# Designing a nanobody against a bacterial nucleotidyl transferase domain

The target is a bacterial polymerase nucleotidyl transferase domain-containing protein: MTDRLTIDREALAAFCRSNGIRKLSLFGSALRDDFGPESDVDVLVEFEEGVRPSLLTLAGLEARLRPFFGGRRVDLGRPEDLHPALADRIMRSAERQYERA

The starting nanobody, numbered sequentially along its chain: QVQLVESGGGLVQAGGSLRLSCAASGSIVDNYRMGWYRQAPGKQRELVATIWSLGRAKYADSVKGRFTISRDNAKNTVYLQMNSLKPEDTAVYYCRHKVVEDDDLWSYWGQGTQVTVSS

A model of the two together, with the target as the first chain:
Amino acid sequence: MTDRLTIDREALAAFCRSNGIRKLSLFGSALRDDFGPESDVDVLVEFEEGVRPSLLTLAGLEARLRPFFGGRRVDLGRPEDLHPALADRIMRSAERQYERA
Amino acid sequence: QVQLVESGGGLVQAGGSLRLSCAASGSIVDNYRMGWYRQAPGKQRELVATIWSLGRAKYADSVKGRFTISRDNAKNTVYLQMNSLKPEDTAVYYCRHKVVEDDDLWSYWGQGTQVTVSS
């Protein structure tokens, strides 16, 4: 299997710090063998305490994340957008890409 | 196996309204995200609107204020209310459900429904 995604970890970390992101994880097809050139990238984002982005800011972050993932469309989800049981299931399968120390 | 059933497309005059609906059939699974995409001839498929399980919605700039997405979790159904339709809204509209199965995320697409807005 060839490389699915090549991620500049240092650049991603700098982006996350600058935007009040405490943790960013991948889930869904990006973690599987059926990830293809047309697949979007599902990311789960947890913001630092007290950071409450507007809907416009979230859309902007989603667009600005695309270069980190080969220009693919990014679907930015947050645990608070989900029923708690569903959030727990996604968080169990998610693979961390960045987390604040 | 999840199958998506779309309805509500058709021909309408500019300024008119249509309501699309899309229900999942088969085994019911937890829906992470539901949405609508569209593709006009010669263009790439684009996001129109999407909604997460607790109701956060996102819209393409071209439809904000005119289109409203909603979901009925009990029926596993997503709706798109399209008002003030313009000829540039003409496209095939595709329903998409992202569902959690076996603690993993899977995407399902409808076959598409044609919306044609005449000037």

All structures and outcomes here are computed predictions, not laboratory measurements.

## 1. What do E101T and W106Y do?

Together they are computed to be about neutral, so the starting design remains the current lead. In the binder's CDR3, E101 only grazes target R89 and threonine makes no lasting contact. Y106 rests against target R32 as tryptophan did, so either ring seems acceptable here.

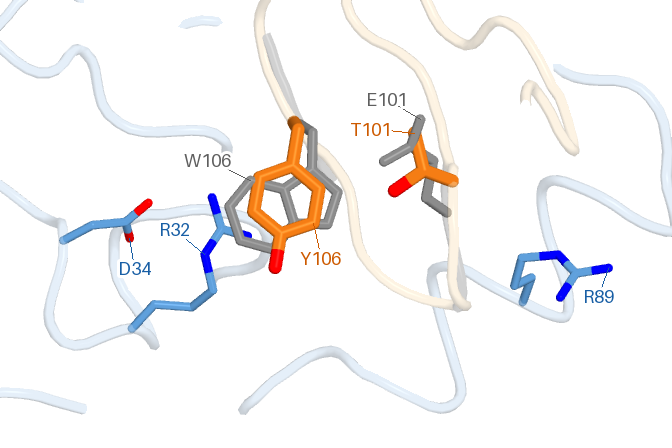
W106Y and E101T near target R32, D34 and R89, with old side chains gray, new ones orange and the target blue. These views use one predicted model apiece and draw its polar contacts as dashes; the text follows the consensus of the predictions, so the two can differ.

## 2. How do D30S and R96L fare?

The calculation strongly disfavors them and finds no reliable binding pose. In the current lead, CDR1's D30 forms a salt bridge with target R89, and CDR3's R96 forms one with target D40. Removing both charges plausibly explains the loss, though their shares are unknown.

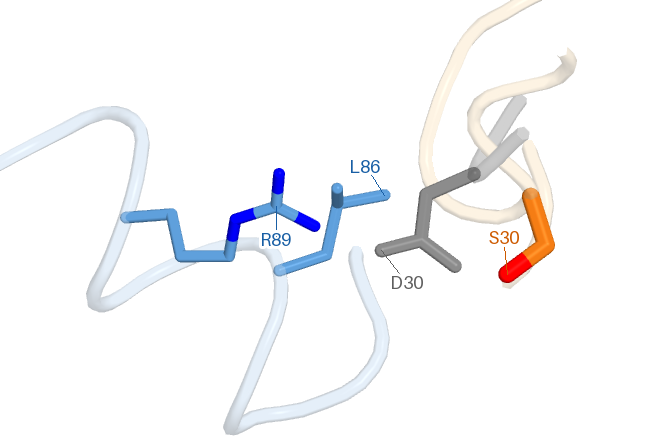
D30S, overlaid on the earlier pose, beside target L86 and R89.

## 3. What about D30T with R56K?

This pair is computed to be highly unfavorable, with no dependable pose. Besides dropping D30's charge, it replaces a CDR2 arginine that lies against target L55 and L58, pairs with D81 and hydrogen-bonds to the L76 backbone. Lysine stays positive but may be unable to do all three jobs.

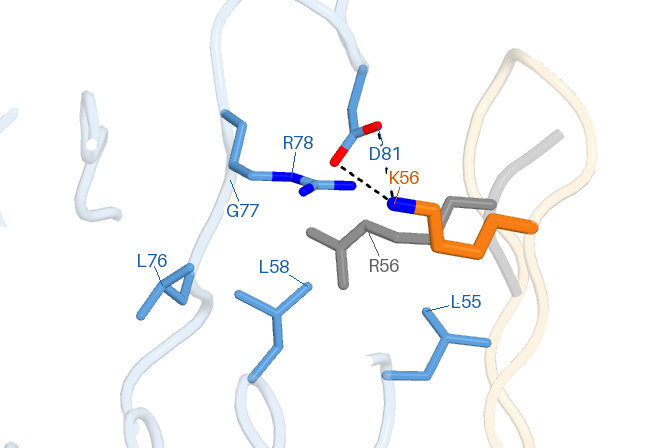
R56K among target L55, L58, L76, R78 and D81.

## 4. Where do Y32G, D104Y and L105I lead?

The trio is heavily disfavored by the calculation, and the binder's placement becomes uncertain. Glycine removes the ring that binder Y32 sets against target F27 and L82, while tyrosine cannot reproduce D104's salt bridge to target R32. Isoleucine reshapes L105, another partner of target F27. Any of these could contribute.

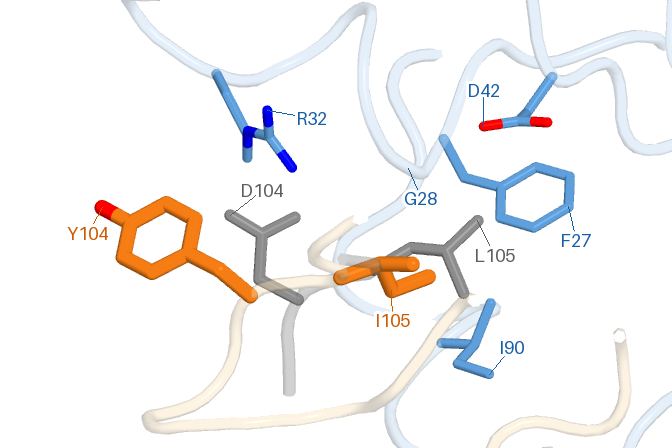
L105I and D104Y near target F27, R32 and D42.

## 5. What happens with D30G, W52Y and W106Y?

They are computed to be very unfavorable, yielding no convincing complex. Glycine gives up D30's charge and its packing on target L86, while tyrosine shrinks the CDR2 ring touching target D81. W106Y was tolerated in round 1, which points tentatively to the other two.

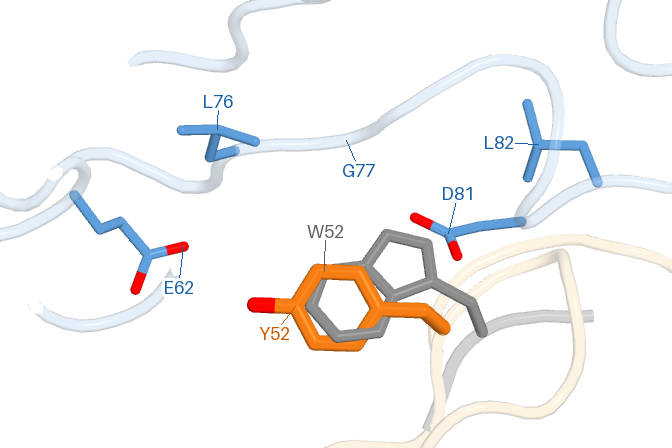
W52Y, overlaid on the earlier pose, near target L76, G77 and D81.

## 6. How does the binder take R33L, S53T and K98F?

The calculation disfavors them by a wide margin, and no clear pose emerges. Binder R33 pairs with target D75, and K98 reaches target D40, D42 and D75. Putting hydrophobic groups against this acidic cluster is probably costly. Threonine might also disturb S53's hydrogen bond to the target H83 backbone.

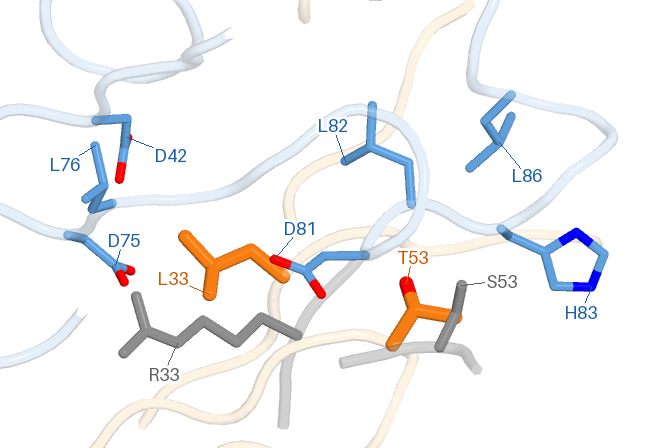
S53T and R33L near target D42, D75 and H83.

## 7. What comes of E101M and D104W?

The computed result is essentially unchanged, and the current lead stays. Methionine brushes target R89 as glutamate did. W104 loses the salt bridge to target R32, but binder R33 gains one to target D42, and W52 reaches target F27 and G77. D104's pairing appears dispensable, at least with these offsets.

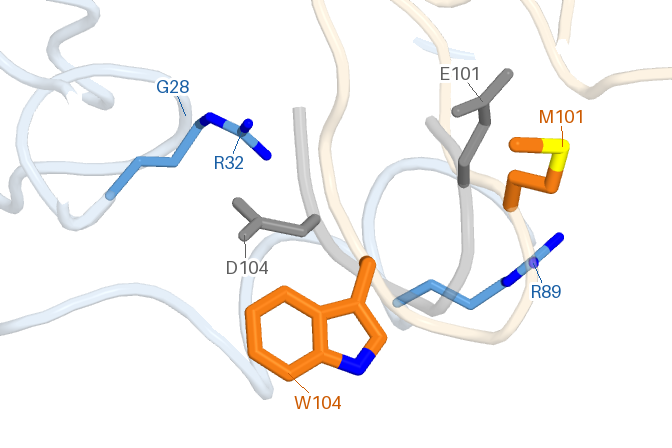
D104W and E101M near target G28, R32 and R89.

## 8. What is the effect of A57T and W106L?

The calculation sees little difference, so neither is kept. Binder position 57 hardly meets the target with either residue, and L106 only skims target R32. Binder W52 gains packing while D103 loses its links to target R92 and S93, perhaps an even trade.

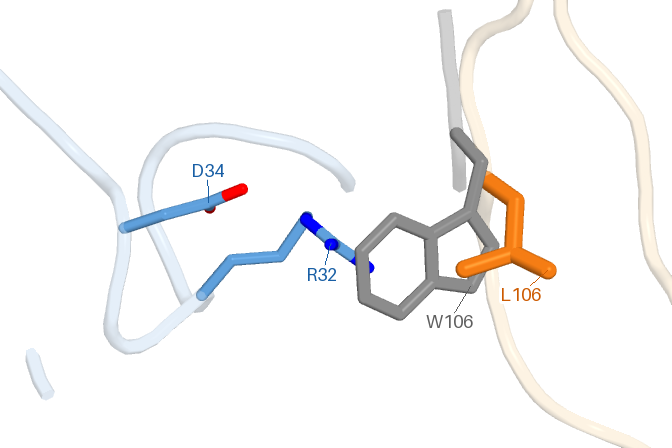
W106L beside target R32 and D34.

## 9. What follows from N31V, R33S and V99I?

This set is computed to be favorable, and all three mutations enter the current lead. Binder position 31 still only grazes target L86, and 99 has no persistent contact. Serine gives up R33's salt bridge to target D75, but binder K58 now pairs with D75 and packs against target E62. The smaller residue may make room for that lysine, although no mutation can be credited individually.

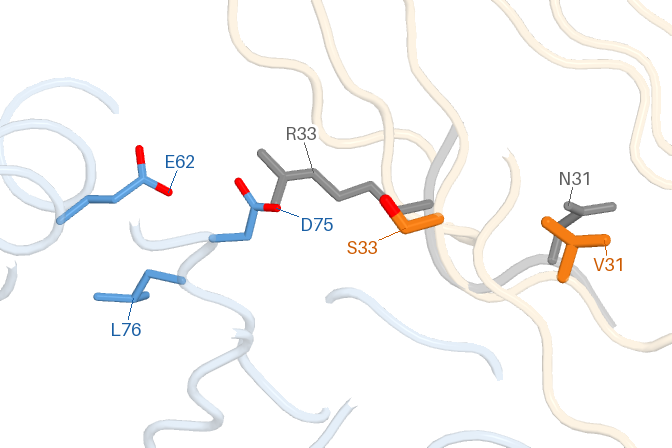
R33S and N31V with target E62, D75 and L76.

## 10. How do D30G and W52Y play out now?

They are strongly disfavored by the calculation, which cannot place the binder with confidence. In the current lead, W52 spreads across target F27, D75, L76, G77, D81 and L82. A smaller ring could cover less of that surface, while glycine again removes D30's salt bridge.

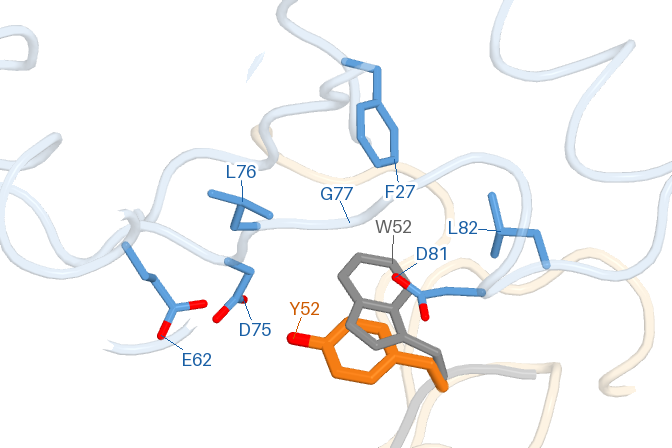
W52Y, overlaid on the earlier pose, among target F27, D75, L76 and D81.

## 11. And W52Y with W106Y?

This combination is computed to be highly unfavorable too, with no trustworthy pose even though D30 is intact. Binder W106 has no steady contact in the current lead, so suspicion falls on position 52, but the two effects cannot be separated.

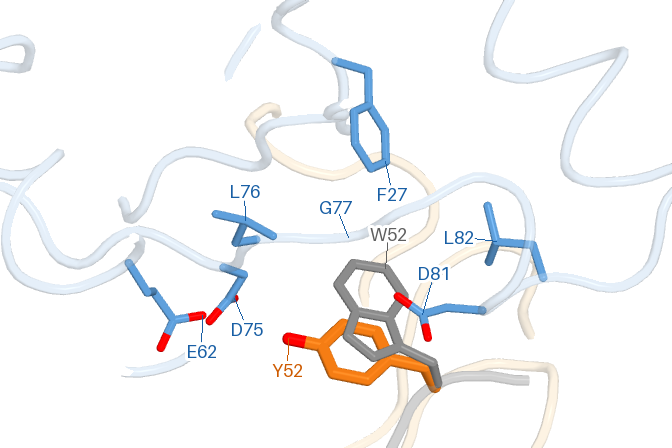
W52Y, superimposed on the earlier pose, near target G77, D81 and L82.

## 12. What do D30V, Y32L and S53F bring?

The calculation strongly disfavors the three. V30 touches target H83 and L86 but cannot pair with R89. L32 meets target L82 in place of tyrosine's contacts with F27, I90 and D42. F53 trades a hydrogen bond for packing on target H83 and P84, and neighboring binder L54 loses its backbone bond to target D81. The new packing seems a poor substitute for those polar links.

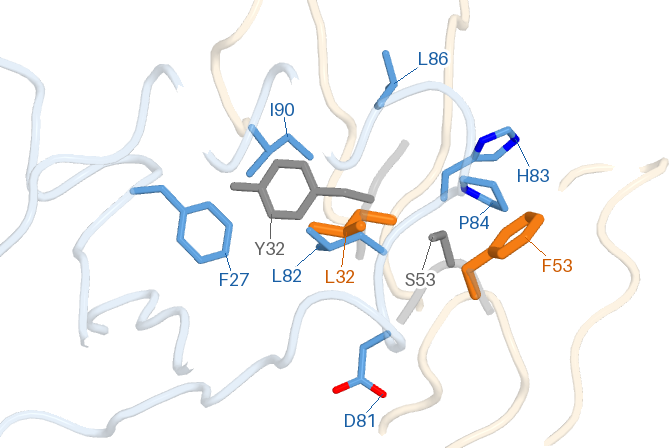
Y32L and S53F near target F27, L82, H83 and P84.

## 13. Does pairing W52Y with A57E matter?

The pair is computed to be very unfavorable, and the pose is unresolved. Binder A57 has no lasting target contact to lose. Glutamate might be repelled by the acidic surface facing CDR2, but the ring change at 52 clouds that reading.

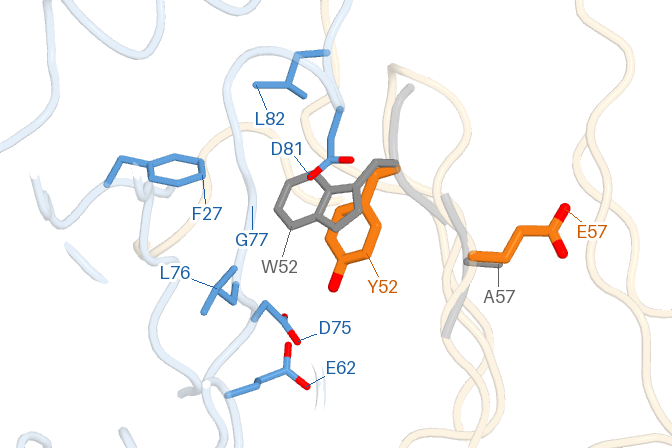
W52Y and A57E, overlaid on the earlier pose, near target E62, D75 and D81.

## 14. What about W52Y with E101T?

This pair is favored by the calculation, and both mutations join the current lead. Y52 packs less widely than tryptophan but hydrogen-bonds to target D75 and the L76 backbone, a plausible benefit of its hydroxyl. T101 still just brushes target R89. The contacts do not explain why tyrosine succeeds here after faring badly with other partners, so the gain belongs to the pair.

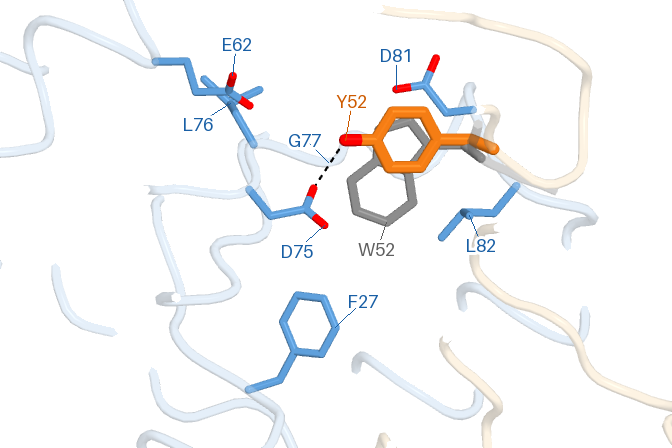
W52Y among target D75, L76, G77 and D81.

## 15. How do L54I and L105V compare?

They are computed to be unfavorable. I54 retains leucine's contacts with target D81, L82 and H83. V105 keeps target F27 and its backbone bond to target R32, but exchanges D42 for I90. The shorter, differently branched side chain may fit less snugly, though I54 could share the cost.

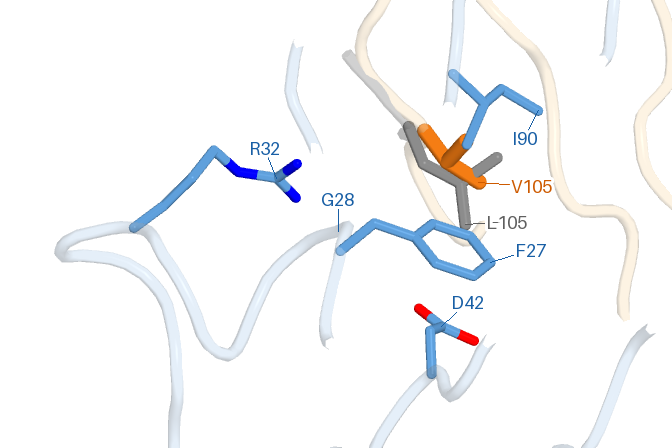
L105V near target F27, R32, D42 and I90.

## 16. What happens with Y32K, L54F and K98Y?

The calculation heavily disfavors them and settles on no firm pose. Lysine puts a charge where binder Y32 meets hydrophobic target F27, L82 and I90, while tyrosine removes K98's charge from the aspartate cluster. Both look mismatched, and F54 may add crowding near target H83.

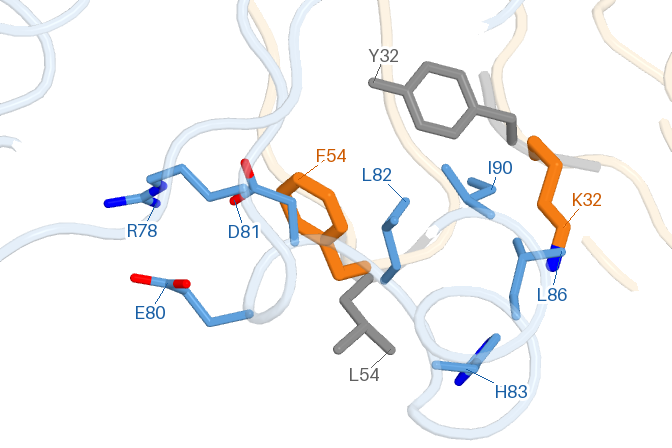
L54F and Y32K, overlaid on the earlier pose, near target L82, H83 and I90.

## 17. What do D103I and W106R change?

Together they are computed to be highly unfavorable. Isoleucine loses D103's salt bridges to target R89 and R92 and its backbone bond to S93. R106 gains a salt bridge to target D34 but sits beside the like charge of target R32. Lost attraction and added repulsion probably outweigh that gain.

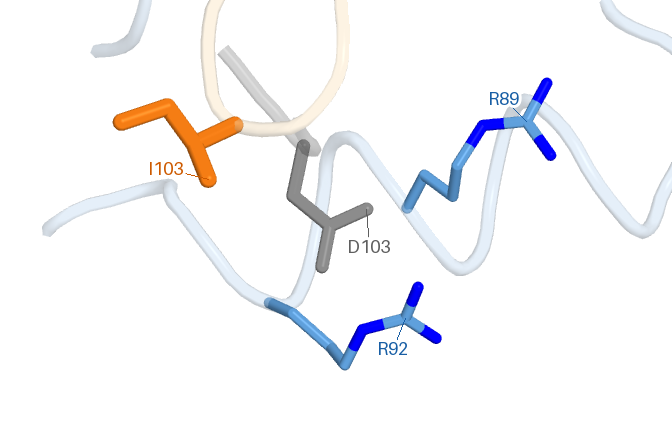
D103I beside target R89 and R92.

## What does this target want from a binder?

The best design comes from round 14 and carries N31V, R33S, W52Y, V99I and E101T. The calculation strongly favors it over the start and models its interface with confidence.

Its sequence: QVQLVESGGGLVQAGGSLRLSCAASGSIVDVYSMGWYRQAPGKQRELVATIYSLGRAKYADSVKGRFTISRDNAKNTVYLQMNSLKPEDTAVYYCRHKIVTDDDLWSYWGQGTQVTVSS

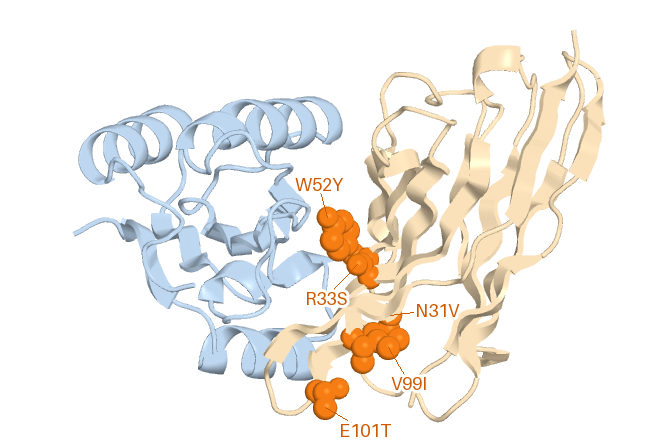
The final complex, with the target pale blue, the binder pale orange and mutated side chains as orange spheres.

The predictions favor matched charges. Binder K58, R96 and K98 meet the target's acidic D40, D42, E62 and D75, while R56 pairs with target D81. Binder D30 and D103 answer the target's basic R89 and R92.

They also favor hydrophobic packing from binder Y32, L54, V100 and L105 on the patch formed by target F27, L82, L86 and I90. A small polar S53 and the backbone of L54 bond to the target's H83 and D81 main chain. Tyrosine at binder 52 adds hydrogen bonds, but is favored only alongside T101. Binder positions 33, 104 and 106 allow some variation.

Combinations that neutralize binder D30, R96, K98 or D103, replace Y32 or R56, enlarge S53, or put arginine at 106 are all predicted to be worth avoiding. Because mutations always arrive in groups, these individual preferences remain inferences.